The target is a DnaA N-terminal domain-containing protein from Actinomycetota.

Target sequence: MDIVAIRSQWVSILDRLERKDHIAWLAFFDARLVSIDRNTLSLDYSDSQKFATSHQFTASRQKHTALLEEAIFEVLGTKLTIAQDS

Starting antibody Fv, numbered sequentially along each chain: VH: QVQLVQSGAEVKKPGSSVKVSCKASGGTFSKYIFSWVRQAPGQGLEWMGGILLYFDAINYAQKFQGRVTITADESTSTAYMELSSLRSEDTAVYYCARANLGGSSSSGTYIDAFDIWGQGTTVTVSS VL: QSALTQPASVSASPGQSITISCTGTSSDVRLLVKVSWYQQHPGKAPKLLIFDVSKRPSGVSHRFSGSKSGNTASLTISGLQAEDEADYYCSSLAGALVTVFGTGTKVTVL

Backbone model:
Amino acid sequence: MDIVAIRSQWVSILDRLERKDHIAWLAFFDARLVSIDRNTLSLDYSDSQKFATSHQFTASRQKHTALLEEAIFEVLGTKLTIAQDS
Amino acid sequence: QVQLVQSGAEVKKPGSSVKVSCKASGGTFSKYIFSWVRQAPGQGLEWMGGILLYFDAINYAQKFQGRVTITADESTSTAYMELSSLRSEDTAVYYCARANLGGSSSSGTYIDAFDIWGQGTTVTVSS
Amino acid sequence: QSALTQPASVSASPGQSITISCTGTSSDVRLLVKVSWYQQHPGKAPKLLIFDVSKRPSGVSHRFSGSKSGNTASLTISGLQAEDEADYYCSSLAGALVTVFGTGTKVTVL
Repeated sequence: MDIVAIRSQWVSILDRLERKDHIAWLAFFDARLVSIDRNTLSLDYSDSQKFATSHQFTASRQKHTALLEEAIFEVLGTKLTIAQDS
Repeated sequence: QVQLVQSGAEVKKPGSSVKVSCKASGGTFSKYIFSWVRQAPGQGLEWMGGILLYFDAINYAQKFQGRVTITADESTSTAYMELSSLRSEDTAVYYCARANLGGSSSSGTYIDAFDIWGQGTTVTVSS
Repeated sequence: QSALTQPASVSASPGQSITISCTGTSSDVRLLVKVSWYQQHPGKAPKLLIFDVSKRPSGVSHRFSGSKSGNTASLTISGLQAEDEADYYCSSLAGALVTVFGTGTKVTVL
């Protein structure tokens, strides 16, 4: 699965995520798709940083990663892992 | 019924600080985003920052980073905004506003929008 | 420099319809997510008119409608009445706990 294919379906993935859990959607909706390596998808949140200097949602994202992975599988049929920031 | 009641008007000198309170009555406090929005005379609405106690999350608008502190006390259902190093251009009406996080069991259909606003607190900064 | 631009003013006669635009910059592709609209009369707090682009809270007149096309959201006021004379602001969710307001539009009823 390449990043272009994921980008083409990202709106559908986010729509699925919102129906599963709105808080999970809030945690990921502004993500940019950075790269994919060995079925691990990397995201960043640089778009919102121009409006706010503190972005304290890392814990919420970690807590809701499984729901995003479920939404990805339900839309793409492919199991992807979201890269964890440490 | 849910209301946001803010503390009274303040007259401050340049260089001082102001702390405005916003008490939510009649509802559950932890499920909402509480934001601070100010409006200088004759000007538009300006978002200053917000807090979500559910995730211990706070964001500040870039313009106010370093001068604004937003806190909340769930036991009293009160949000606070403190603005330091006041200048005359900080003269404005300061509003608190509530946004619902969603969830099908909550009473809100107004997800991610400010459905309830405080009455506003006028802060005047003059020498 | 606001990320959401509105016309400074719009005027029309009673009974007419007006549309207020809210345009995101091309560099802010994520703007206009969960667009909301607020009405503000002089000396009063803003009041929510529209959320999630086109949805009306209970108690808001059906004369107010919202839409979005491309990088522009719109508020339409049909059957303009004297009490609609106010300032109007669009707003967008720009990230978790990040809100952006539009520049504001003064509506005058002639």

All structures and binding outcomes described here are computed predictions, and none comes from an experiment.

The first trial, VH F55E/VL A96V, is predicted to bind more tightly than the starting design. In CDR-H2, VH F55 lies against target I23, S60 and H64. Glutamate keeps touching I23 and H64 while adding hydrogen bonds to S60 and H64 and a salt bridge to K63, a plausible match for this polar stretch of helix. In CDR-L3, valine extends the reach of VL 96 from target F57 to L26 and A27. Either swap could account for the gain, and both are carried forward.

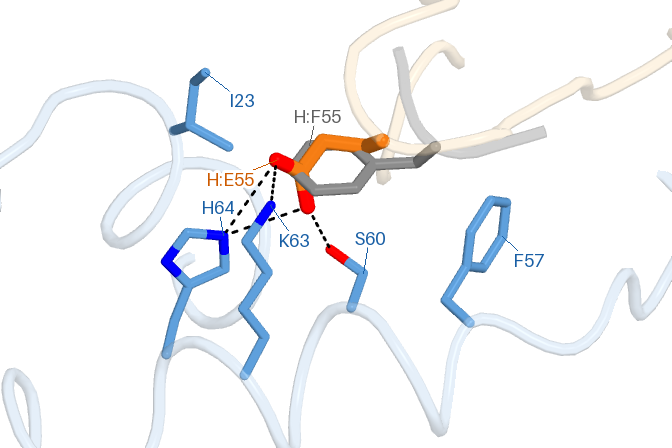
VH F55E beside target I23, F57, S60, K63 and H64, with the old side chain in gray, the new one in orange and target residues in blue. Here and below, any dashes link polar atoms that lie close in one sampled model; the description keeps to bonds found in a majority of the models.

VH S106V is predicted to be neutral relative to the best design so far. Neither serine nor valine at this CDR-H3 position makes lasting contact with the target, so the added hydrophobic surface apparently has nothing to cover. Serine stays.

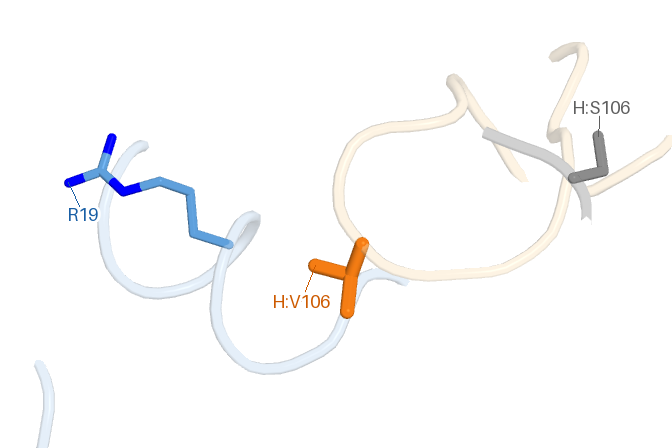
VH S106V with target R19, the old binder overlaid on the new pose.

For VH L52M, in CDR-H2, the prediction is also neutral. Leucine does not consistently reach the target, whereas the longer methionine meets target F57. VH N59 loses its own contact with that ring, so one contact may simply replace another. The swap is not kept.

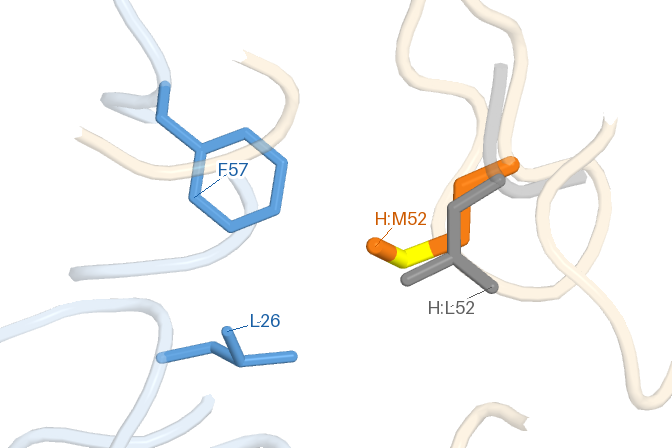
VH L52M with target L26 and F57.

VL V96F is computed to be favorable. Phenylalanine retains the contacts of valine with target L26, A27 and F57 and also reaches S60. The larger ring probably fills this mostly nonpolar site more completely, and it becomes part of the best design so far.

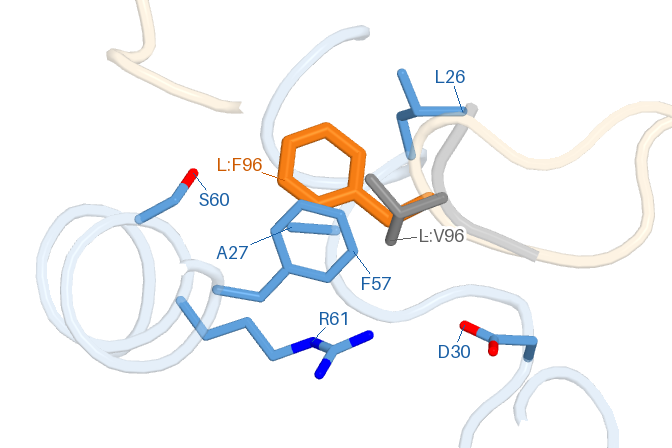
VL V96F among target L26, A27, D30, F57, S60 and R61.

With VL D28I, in CDR-L1, the design is predicted to bind more tightly. Aspartate forms a salt bridge with target K50, which isoleucine gives up to rest against D47 and F51. Neighboring residues engage as well: VL S27 makes a backbone hydrogen bond to target R32, and VL V29 touches R32 and makes a backbone hydrogen bond to D47. Nonpolar contact and a better-seated loop seem to be worth more than the ion pair. The swap is carried forward.

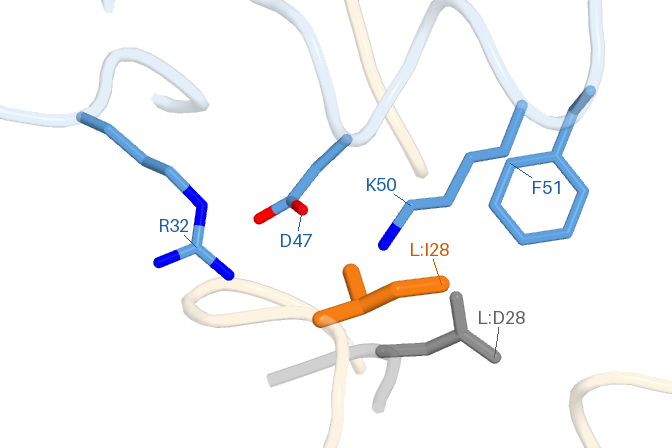
VL D28I with target R32, D47, K50 and F51.

VH L101S leaves predicted binding essentially unchanged. Leucine and serine alike only graze target H22, I23 and L26, which suggests that this CDR-H3 side chain contributes little. Leucine is retained.

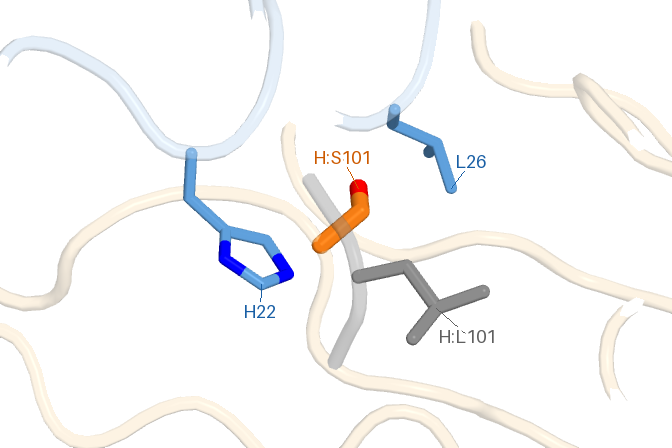
VH L101S near target H22 and L26.

The CDR-L3 swap VL G95W is predicted to be neutral. Glycine makes only marginal contact with target L26, F29, D30 and S48, while tryptophan lies against D30, D47, S48 and F51. VH gains a few contacts elsewhere, but VH W47 leaves target A52, VL S27 loses its bond to R32, and VL I28 leaves D47. Gains and losses may cancel, and glycine stays.

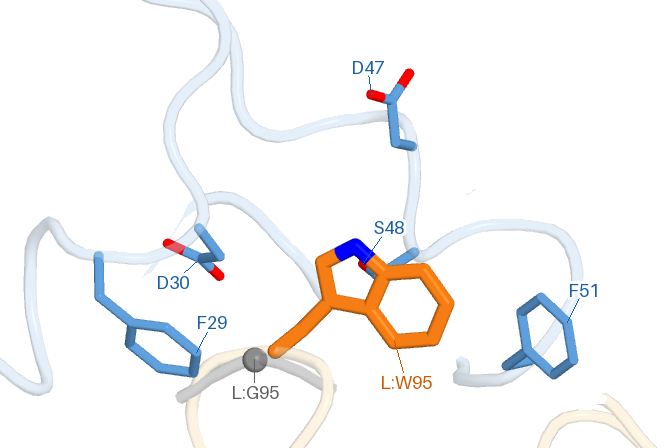
VL G95W with target F29, D30, D47, S48 and F51.

VH G102Y/VL I28D is computed to be unfavorable. In CDR-H3, glycine skirts target I23, and tyrosine finds no stable partner. Aspartate at VL 28 restores the salt bridge to target K50 but forfeits the isoleucine contacts with D47 and F51, along with those of VL S27 and V29 to R32 and D47. Since this undoes a swap that is favorable alone, the reversion probably explains at least part of the decline. Neither swap is kept.

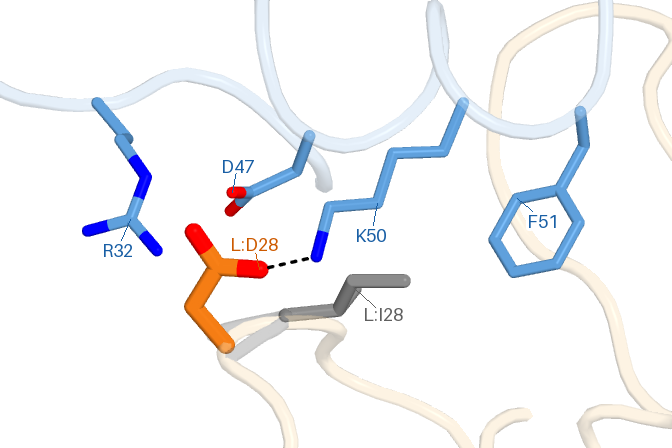
VL I28D with target R32, D47, K50 and F51.

The pair VH E55F/VH G102Y is predicted to bind more weakly than the best design so far. Phenylalanine touches target I23 and H64 but cannot supply the glutamate's hydrogen bonds to S60 and H64 or its salt bridge to K63. Tyrosine this time reaches I23. The result is consistent with a useful polar network at VH 55, although a cost from tyrosine cannot be excluded, and both swaps are dropped.

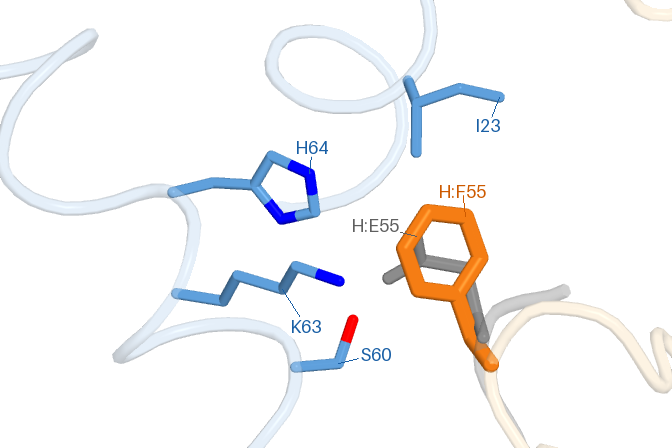
VH E55F with target I23, S60, K63 and H64.

VH I58L/VL V100F is predicted to be deleterious. In CDR-H2, a loose approach to target H55 and F57 becomes a hydrogen bond between the backbones of VH L58 and H55. In CDR-L3, phenylalanine touches target F51 as valine does, but VL A3, A94 and V98 all lose that ring, while VH Q62 gains it. The bulkier residue may disturb the fit around F51, though the effects of the two swaps cannot be separated. Neither is adopted.

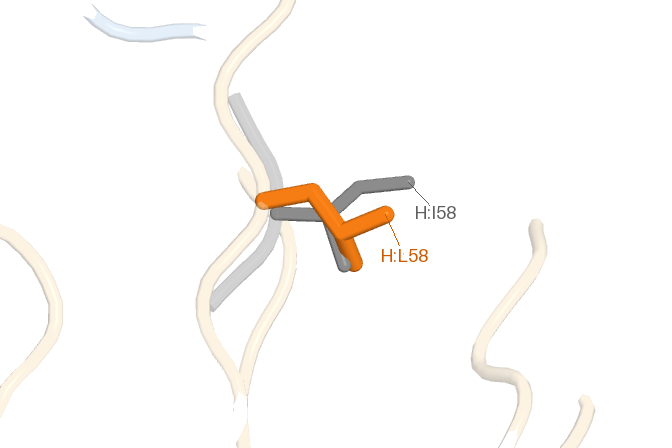
VH I58L, with no target residue close enough to be drawn.

Combining VH L101S/VL V29D makes no appreciable difference to predicted binding. Serine again remains at the fringe of target H22, I23 and L26. Aspartate in CDR-L1 reproduces both the contact of valine with target R32 and its backbone hydrogen bond to D47, and forms no salt bridge with the arginine. The side chain at VL 29 may therefore matter less than the placement of the loop. The best design so far is unchanged.

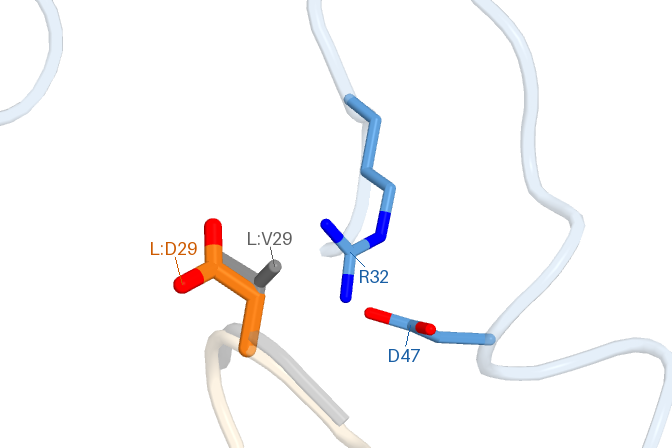
VL V29D with target R32 and D47.

VL S27R, also in CDR-L1, is computed to be neutral. The backbone hydrogen bond to target R32 persists, and another forms with K50. Main-chain bonding need not depend on a particular side chain, which may explain the tolerance, but the added bond brings no evident benefit. Serine is retained.

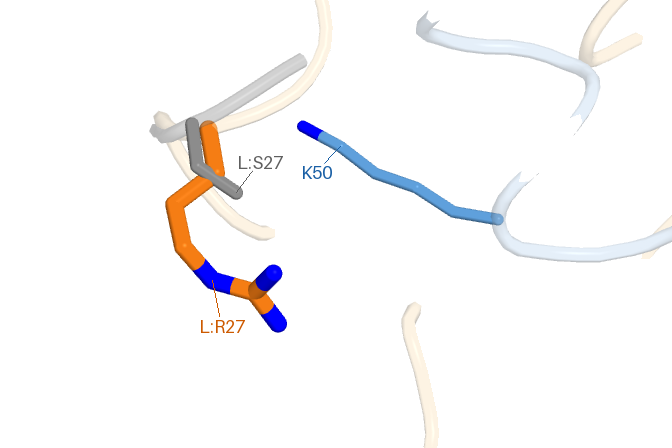
VL S27R with target K50.

VL G95E is predicted to be strongly deleterious. Where glycine hardly meets the target, glutamate presses against S48 and Q49 and hydrogen-bonds to the backbone of Q49, K50 and F51. The contacts of VH W47 with target A52, VL S27 with R32 and VL I28 with D47 disappear, but they also do so with the neutral tryptophan and cannot by themselves explain the drop. A possible cause is the cost of burying a negative charge near target D30 and D47. The swap is discarded.

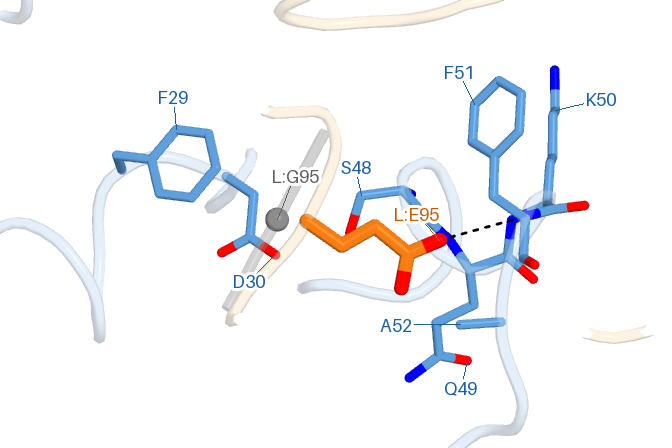
VL G95E with target F29, D30, S48, Q49, K50, F51 and A52.

Predicted binding holds level with VH I58D. Isoleucine only brushes target H55 and F57, and aspartate instead makes a backbone hydrogen bond to S54. Tolerance of so different a residue suggests a peripheral role for this CDR-H2 side chain. Isoleucine stays.

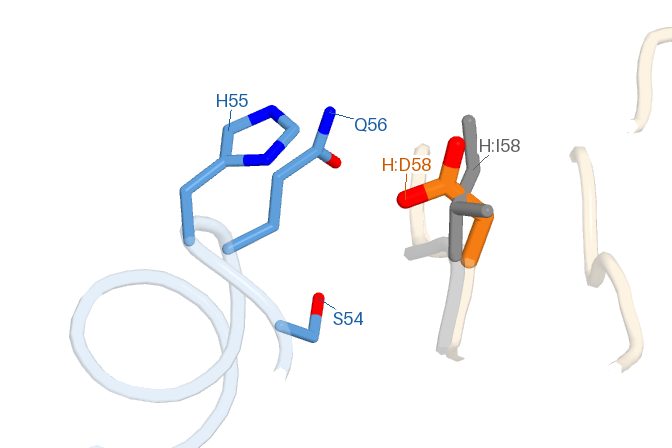
VH I58D with target S54, H55 and Q56.

The design carrying VL K34I/VL V100Y is predicted to bind far more weakly. In CDR-L1, isoleucine preserves the contact of lysine with target W25 but loses the salt bridge to E18. Tyrosine still touches target F51, yet VL V98 loses that ring, as it does alongside phenylalanine, and VL L93 parts from W25 and F29. The missing ion pair and the disturbed packing could both contribute, and neither swap is kept.

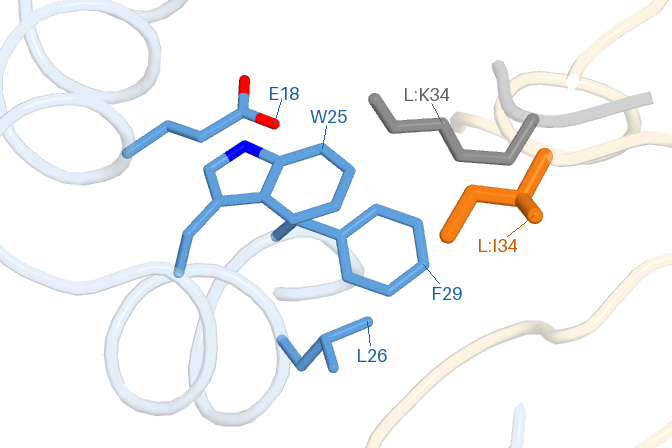
VL K34I with target E18, W25, L26 and F29.

VL G95S is computed to be unfavorable. Serine turns the slight contacts of glycine into firmer ones with target D30 and S48, including a hydrogen bond to D30, while VL V98 loses target A52. These changes do not clearly explain the decline, and size alone cannot, because tryptophan is tolerated. Perhaps any side chain here carries a cost that only a broad contact surface repays. Glycine is retained.

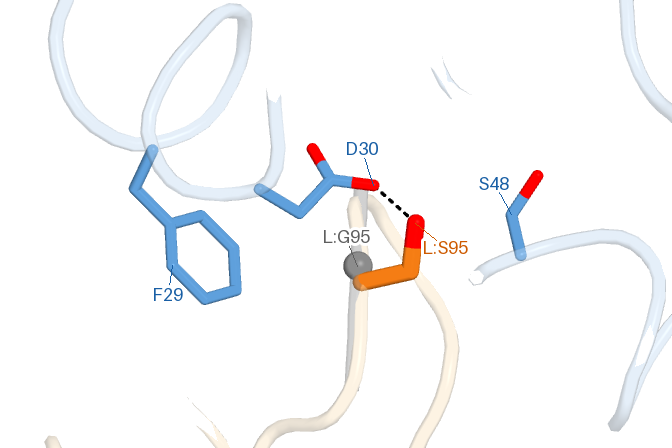
VL G95S with target F29, D30 and S48.

The prediction for VL L93W, in CDR-L3, is neutral. Leucine touches target W25 and F29, whereas tryptophan touches L26 and F29. VH L52 and VL F96 gain contact with target I23, and VH E55 with H64, but VH D112 loses its hydrogen bond to H22. The larger ring appears to redistribute contacts without a net benefit, and it is not carried forward.

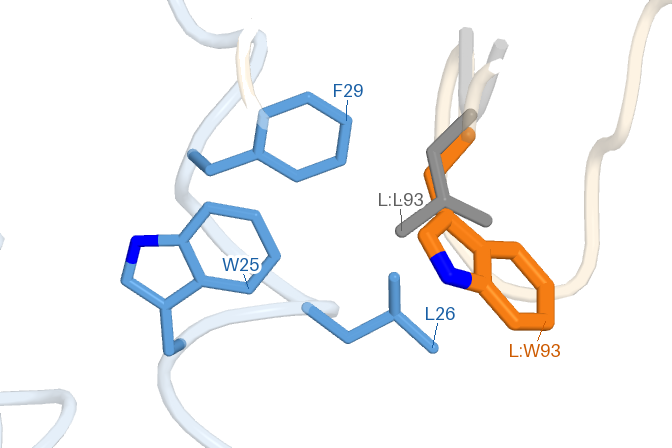
VL L93W with target W25, L26 and F29.

VH N59Y/VL V100E is predicted to be deleterious. In CDR-H2, asparagine lies against target F57, while tyrosine meets S54 instead, and both VH A57 and VL F96 also lose F57. Glutamate at VL 100 maintains contact with target F51 but puts a charge beside a nonpolar ring. Either the exposure of F57 or this mismatch could be responsible, and both swaps are set aside.

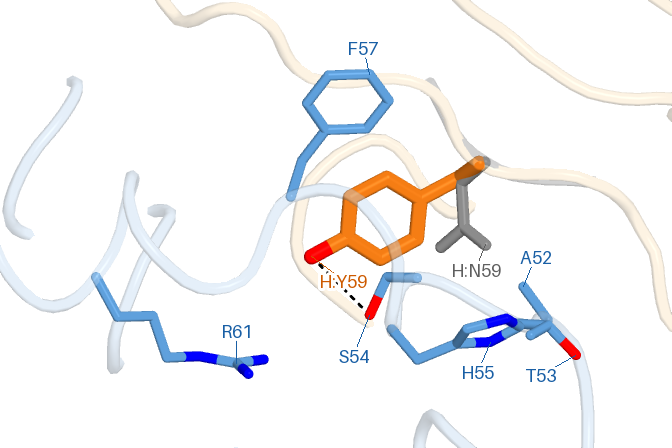
VH N59Y with target A52, T53, S54, H55, F57 and R61.

The best design overall carries VH F55E/VL D28I/VL A96F. It is predicted to bind far more tightly than the starting design, with a confidently modelled interface.

Final sequence: VH: QVQLVQSGAEVKKPGSSVKVSCKASGGTFSKYIFSWVRQAPGQGLEWMGGILLYEDAINYAQKFQGRVTITADESTSTAYMELSSLRSEDTAVYYCARANLGGSSSSGTYIDAFDIWGQGTTVTVSS VL: QSALTQPASVSASPGQSITISCTGTSSIVRLLVKVSWYQQHPGKAPKLLIFDVSKRPSGVSHRFSGSKSGNTASLTISGLQAEDEADYYCSSLAGFLVTVFGTGTKVTVL

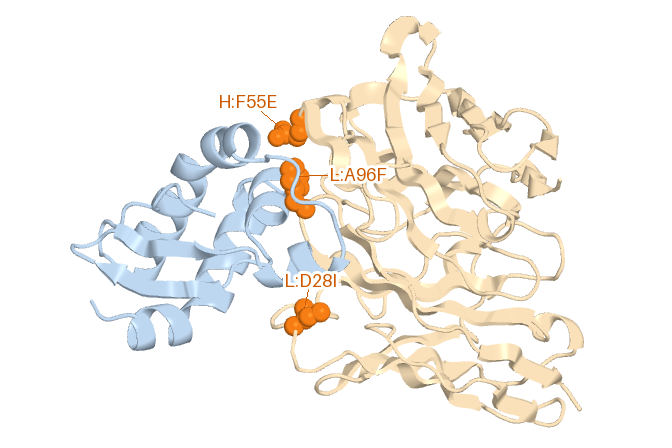
The whole final complex, with the target in pale blue, the binder in pale orange and side chains that differ from the start as orange spheres.

The predictions favor a binder that covers target F51 and F57 with mostly nonpolar side chains. The clearest evidence comes from swaps made alone: phenylalanine at VL 96 spans target L26, A27, F57 and S60, and isoleucine at VL 28 meets D47 and F51 while its neighbors engage R32 and D47. VL A3, A94, V98 and V100 complete the surround of target F51, VH A57, VH N59 and VL L97 adjoin F57, and VL L93 covers W25 and F29.

The favored design also pairs VH E55 with target S60, K63 and H64, and VL K34 with target E18. Support for these charged residues is less direct, since they change only in combination with other swaps. The same caution applies to valine at VL 100, where every design with an aromatic or acidic replacement is computed to be unfavorable, and to the avoidance of tyrosine at VH 59 and VH 102.

At VL 95 the predictions favor keeping glycine, tolerate tryptophan, and argue against serine and especially glutamate. The swaps tested alone at VH 52, 58, 101 and 106 and at VL 27 and 93 offer no predicted gain. Added hydrogen bonds or bulk are not sufficient in themselves, and the predictions favor side chains that extend the fit while preserving the packing around target F51 and F57.